Sequence and predicted binding in a three-helix minibinder against a bacterial DUF3144 domain

The target is a DUF3144 domain-containing protein from Bacteria, and the chain used here may be one domain of a longer protein. Its sequence is: MAEIIQFNQYLGKTANTSDDVMSLSKTDIHKVEKIRDSIETALETFAISENMPLTVAMAAGRYAAMRMFQLQGRAETMAFMNECIVTAELCDDISKQLDEDA

The binder is a minibinder of 76 residues with three helices. The starting sequence is: MSLTRKIVEEIVRRARRRLRAKKARTGISQEEVEALLREIRAGAEELFISGFRMGADEKRRKLEEFLELLKSAFAD

Predicted complex (target, then binder):
Amino acid sequence: MAEIIQFNQYLGKTANTSDDVMSLSKTDIHKVEKIRDSIETALETFAISENMPLTVAMAAGRYAAMRMFQLQGRAETMAFMNECIVTAELCDDISKQLDEDA
Amino acid sequence: MSLTRKIVEEIVRRARRRLRAKKARTGISQEEVEALLREIRAGAEELFISGFRMGADEKRRKLEEFLELLKSAFAD
């Protein structure tokens, strides 16, 4: 009983989410954008240097899912992962419009 | 360069190729091509660079607007 409760707290929403994007100040928004750019650059560097871009993409995606679950729980994690699916659909739709036979 | 910025530059590069072809077919001016490319760049930057702070519903609306911009820009 106690182990199950602690396990859920450990794997669920157990941390303060002080970096909620909708509540960030201008200074914090700039910091968020720098963090994003730094992470993307690091991932691209690893993908190129190791010549393993799919592995890097999967590692980053799994990290995001597990960490989001730890920070905000199942519902927020599913909503975020659904947004990532939408982003993939957007890229496909844009690519079709950019092709000459679209 | 970050992935997000690479995506924006690829969009602009492909759009320029499409608009160069349209210019050859329809005779629109080079000035019109560059004006359309500025709009396309701004829309892509809003969607992919600034969109980090957008919720899913707003992002979908901005995508729909961007797709209409592309369709209009490429139409003969």

The site lies mostly on target helices, with a short loop at one edge. It mixes nonpolar residues (Ile29, Val32, Val86, Leu90, Ile94, Leu98) with many acidic ones (Asp37, Glu40, Glu83, Asp93, Asp99, Glu100) and one notable basic residue, Arg36. In the starting model, Leu67, Phe66 and Phe74 of binder helix 3 cover Ile94 and Leu98, while Arg14 and Arg18 of helix 1 meet the acidic edge near Asp99. The structures and the effect of each sequence change alike are inferred from a structure prediction model's view of the interface, and nothing is measured. Each design is compared with the best one before it, called the baseline, which at first is the starting design.

Design 1 carries p.Lys6Phe, in binder helix 1, and ranks level with the baseline, which is kept. Lys6 only grazes target Glu44, and Phe6 has no lasting contact. An aromatic ring cannot replace the charge of lysine beside an acid, but so marginal a contact probably leaves little to lose.

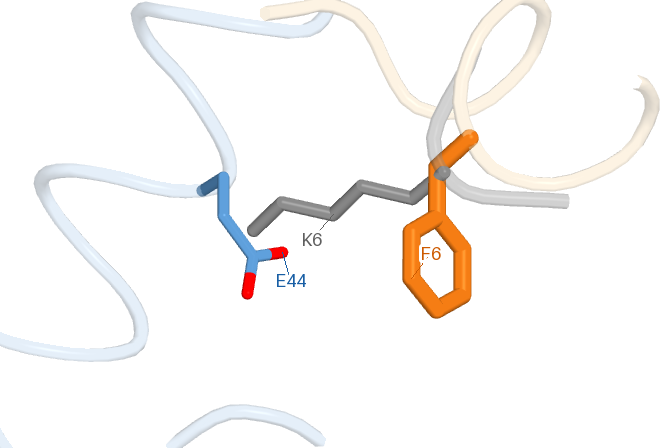
Close-up of p.Lys6Phe with target Glu44, the old side chain in gray, the new one in orange and the target's residue in blue. Dashes in these pictures mark polar contacts in a single prediction; the text follows the consensus of the predictions, so the two can differ.

Design 2 combines p.Lys6Gly in helix 1 with p.Arg60Lys and p.Phe74Tyr in helix 3. It ranks worse, and the baseline stays. Before the change, Arg60 lies against target Val86 and Phe74 against Gln97 and Leu98. The model finds no reliable placement for the new side chains, so their contacts cannot be read and no single mutation can be blamed.

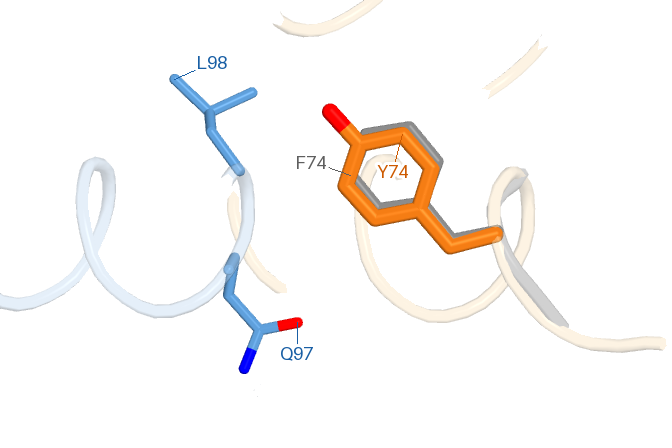
Close-up of p.Phe74Tyr, laid onto the earlier design's pose, with target Gln97 and Leu98.

Design 3 tests p.Leu47Phe in helix 2, and its predicted binding is essentially unchanged. The baseline is not replaced. Leu47 has only a marginal contact with target Ile94, whereas Phe47 rests on Thr87. One modest nonpolar contact seems to be traded for another.

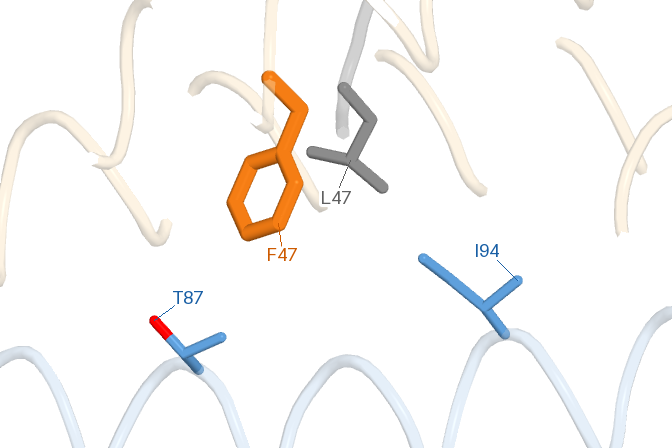
Close-up of p.Leu47Phe with target Thr87 and Ile94.

Design 4 pairs p.Leu47Ala in helix 2 with p.Phe66Tyr in helix 3, and ranks on a par with the baseline, which carries on. Ala47 has no stable contact, while Tyr66 stays against target Ile94 as Phe66 does. Tyrosine keeps the aromatic ring, which may be why this contact survives. Because the two mutations come together, small opposing effects could be hidden.

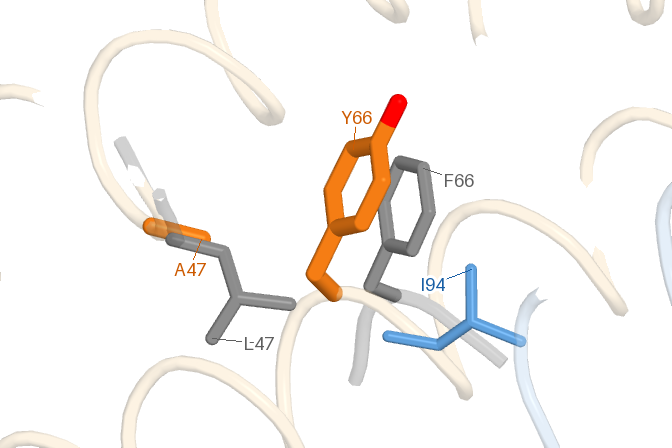
Close-up of p.Phe66Tyr and p.Leu47Ala with target Ile94.

Design 5 carries p.Leu67Tyr, in helix 3, and is predicted to diminish binding, so the baseline remains. Leu67 sits against target Asp93 and Ile94, but Tyr67 has no dependable position in the model. The larger, more polar side chain may not suit the space that leucine fills.

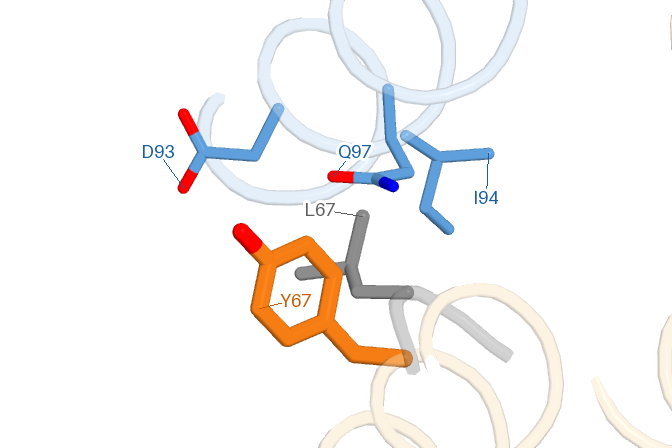
Close-up of p.Leu67Tyr with target Asp93, Ile94 and Gln97.

Design 6 has p.Arg53Asn, in the loop before helix 3. It neither gains nor loses noticeably in the ranking, and it is not carried forward. Arg53 leans on target Ile29, while Asn53 makes only slight contact with Val21 and Ile29. The shorter side chain reaches less of the target, yet the prediction hardly responds.

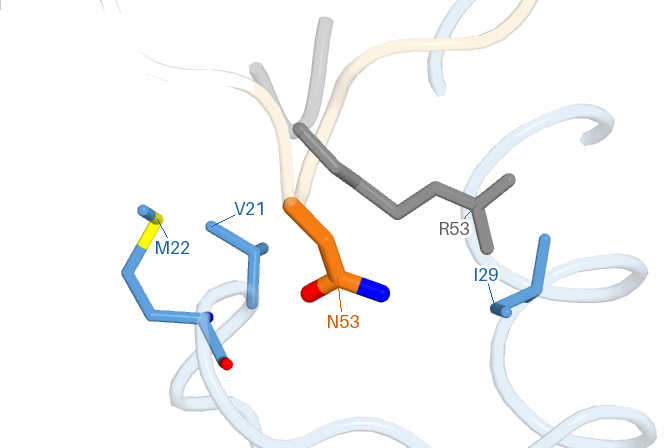
Close-up of p.Arg53Asn, with the old binder laid onto the new pose, and target Val21, Met22 and Ile29.

Design 7 joins p.Leu47Glu in helix 2 to p.Lys71Tyr and p.Phe74Thr in helix 3. It ranks worse than the baseline, which stands. Lys71 originally lies on target Gln97, and Phe74 on Gln97 and Leu98. None of the replacements is placed with confidence. Losing the aromatic ring at 74 and adding a negative charge at 47 are both plausible causes, but the design cannot separate them.

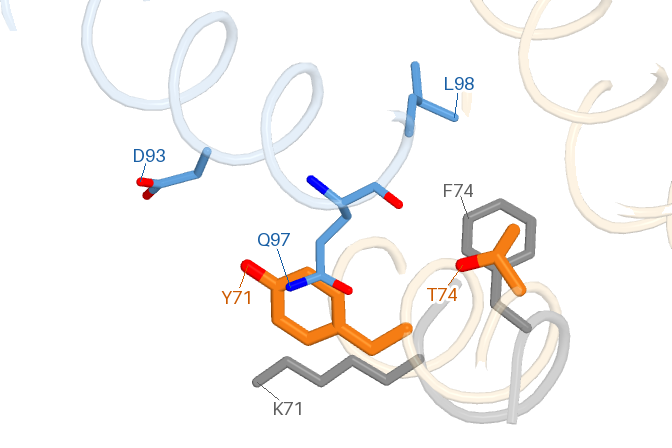
Close-up of p.Phe74Thr and p.Lys71Tyr, laid onto the earlier design's pose, with target Asp93, Gln97 and Leu98.

Design 8 changes the start of helix 1 with p.Leu3Ser, and is predicted to bind about as well as the baseline, which is retained. The backbone of Leu3 hydrogen-bonds to target Glu40. With Ser3 that bond is gone, leaving faint contact with Glu40 and Glu44. The contacts do not explain why the ranking holds steady.

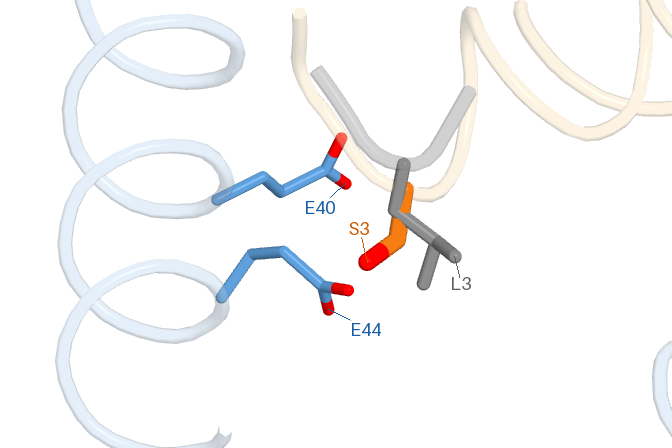
Close-up of p.Leu3Ser with target Glu40 and Glu44.

Design 9 brings together p.Leu36Glu and p.Ile49Asn in helix 2 and p.Gly51Ser in the loop that follows. It is predicted to boost binding and becomes the new baseline, with all three mutations kept. Residues 36 and 51 have no stable target contact before or after. Residue 49 keeps its backbone hydrogen bond to target Arg36, and Asn49 adds one from its side chain. A polar group facing a charged arginine is a reasonable source of the gain, though the other two mutations may contribute.

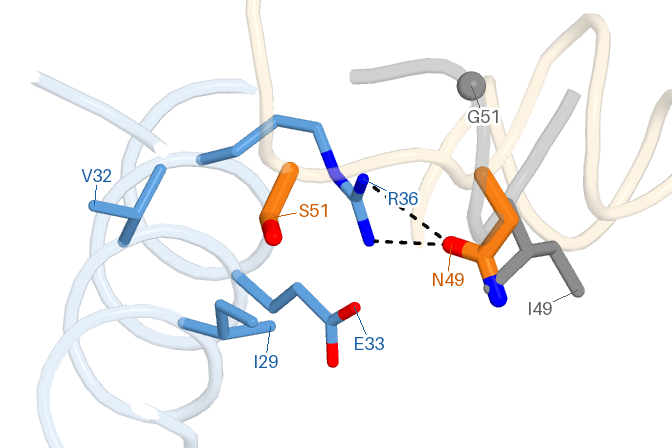
Close-up of p.Ile49Asn and p.Gly51Ser with target Ile29, Val32, Glu33 and Arg36.

Design 10 applies p.Ser2Thr and p.Arg5Ile at the start of the binder, and ranks worse, leaving the baseline in place. Ser2 hydrogen-bonds to target Asp37 and touches Glu40, while Thr2 only rests on Asp37. Arg5 forms a salt bridge with Asp37, and Ile5 holds no lasting contact. An uncharged isoleucine cannot replace that salt bridge, which may account for part of the loss.

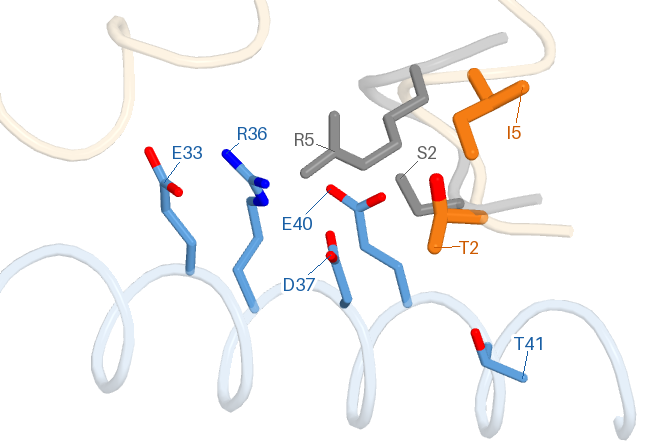
Close-up of p.Ser2Thr and p.Arg5Ile with target Glu33, Arg36, Asp37, Glu40 and Thr41.

Design 11 places histidine in helix 3 through p.Leu67His, and is predicted to diminish binding. The baseline is kept. Leu67 contacts target Asp93 and Ile94, whereas His67 shifts to Gln97. The polar ring probably makes a poorer partner for the nonpolar Ile94.

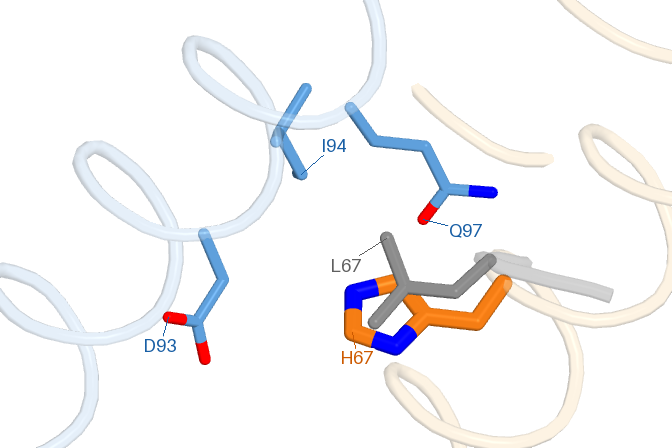
Close-up of p.Leu67His with target Asp93, Ile94 and Gln97.

Design 12 carries p.Leu63Met, also in helix 3, and falls below the baseline, which is unchanged. Leu63 touches target Leu90, Asp93 and Ile94, and Met63 keeps only Leu90. Both side chains are nonpolar, and the contacts alone do not show whether this narrower reach causes the drop.

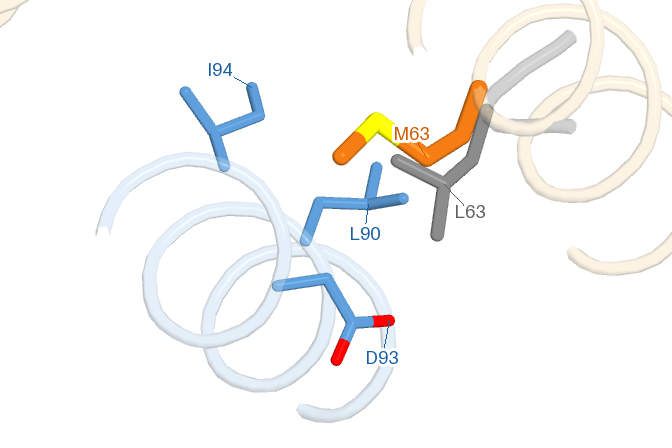
Close-up of p.Leu63Met with target Leu90, Asp93 and Ile94.

Design 13 combines p.Glu10Asp in helix 1 with p.Glu65Gly in helix 3. It ranks better, and both mutations enter the baseline. Neither position has a stable target contact before or after, so the interface offers no explanation, and the two effects cannot be told apart.

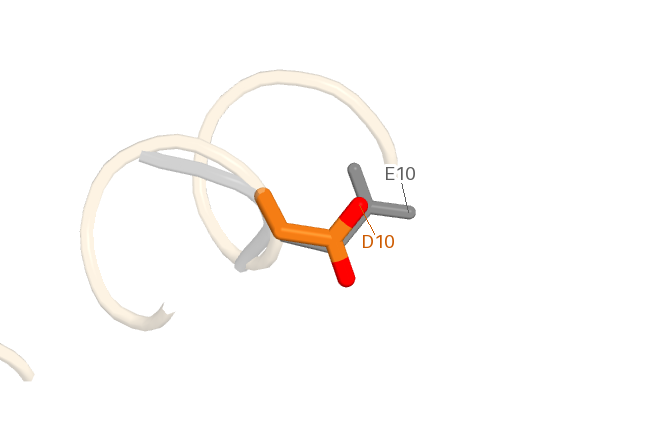
Close-up of p.Glu10Asp, with no target residue close enough to be drawn.

Design 14 revisits helix 2 with p.Asn49Leu, and ranks worse, so Asn49 stays in the baseline. Asn49 hydrogen-bonds to target Arg36 through both backbone and side chain, while Leu49 retains only a weak touch. Leucine has no polar side-chain group to offer the arginine, which probably matters here.

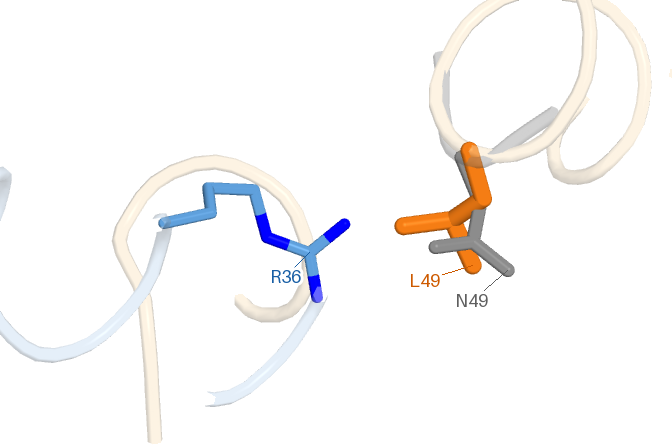
Close-up of p.Asn49Leu, with the old binder laid onto the new pose, and target Arg36.

Design 15 carries p.Arg5Lys in helix 1, p.Arg53Lys in the loop and p.Leu67Val in helix 3. Its predicted binding is weaker, and none of the three is adopted. Lys5 keeps the salt bridge to target Asp37, as its positive charge allows. Residue 53 has only slight contacts either way, moving from Leu24 to Asp20 and Gln72. Val67 gives up Asp93 and Ile94 for Gln97. The smaller side chain at 67 is a plausible contributor, but it is not isolated.

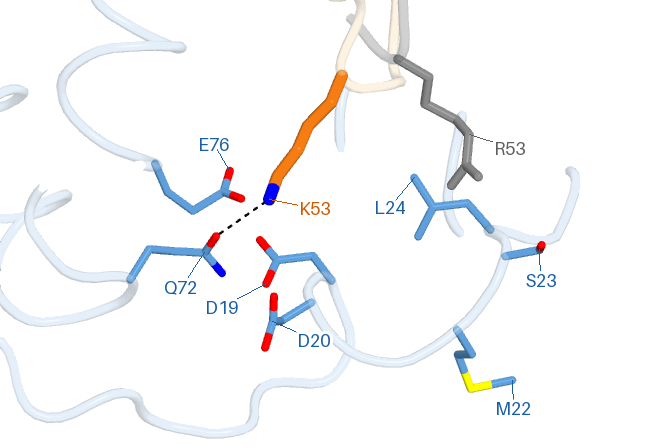
Close-up of p.Arg53Lys with target Asp19, Asp20, Met22, Ser23, Leu24, Gln72 and Glu76.

Design 16 introduces p.Leu63Gly in helix 3, and is predicted to boost binding, so it replaces the baseline. Leu63 contacts target Leu90, Asp93 and Ile94, while Gly63 barely meets Leu90. Elsewhere, Ser51 gains a hydrogen bond to Glu33 and contact with Ile29, and Ala56 reaches Asn82. The direct contacts argue against the gain; these new ones may offset the loss, but that remains uncertain.

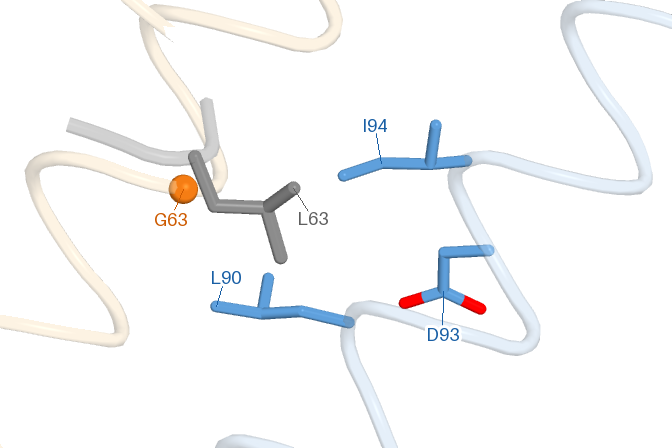
Close-up of p.Leu63Gly with target Leu90, Asp93 and Ile94.

Design 16 is the best overall and ranks far better than the starting design. It carries p.Glu10Asp, p.Leu36Glu, p.Ile49Asn, p.Gly51Ser, p.Leu63Gly and p.Glu65Gly, and its interface is predicted with confidence. Its sequence is: MSLTRKIVEDIVRRARRRLRAKKARTGISQEEVEAELREIRAGAEELFNSSFRMGADEKRRKGEGFLELLKSAFAD

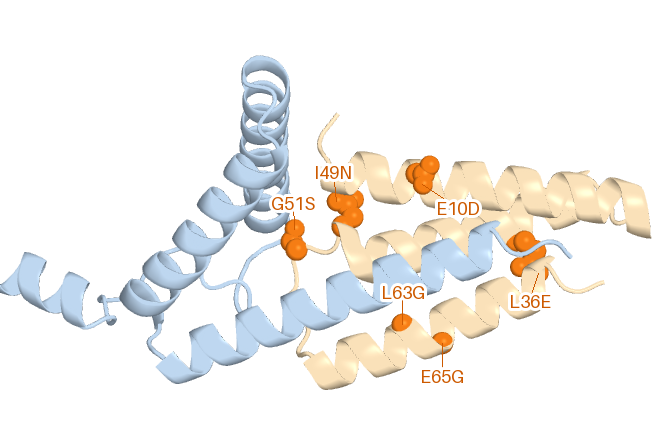
The whole final complex, with the target in pale blue, the binder in pale orange and the side chains that differ from the start as orange spheres.

Taken together, the predictions favor a binder that meets this target with a nonpolar face on helix 3 and polar or positive groups around it. Position 67 is the clearest case. Leucine sits against Asp93 and Ile94, tyrosine and histidine each rank worse alone, and valine appears only in a weaker combination. Position 66 needs an aromatic ring against Ile94, as far as phenylalanine and tyrosine show. Phe74, on Gln97 and Leu98, is best left alone, although its replacements were tried only in company.

Position 49 calls for a polar side chain facing Arg36. Asparagine arrives in a favorable group, and replacing it with leucine alone is unfavorable. Near Asp37, a positive charge at position 5 is sensible, with arginine the safer choice, though neither replacement was tested alone. Arg14 and Arg18 were never varied, but in the final model they bond with the target's acidic edge, Arg14 through a salt bridge to Asp99 and Arg18 through the backbone of Gln97 and Glu100.

Positions 3, 6, 47 and 53 tolerate at least one substitution without a clear predicted change. Position 63 warns against judging by contact alone, since glycine outranks leucine and leucine outranks methionine. What the predictions advise avoiding is a polar or bulkier aromatic residue at 67, a nonpolar one at 49, and the assumption that filling more space always helps.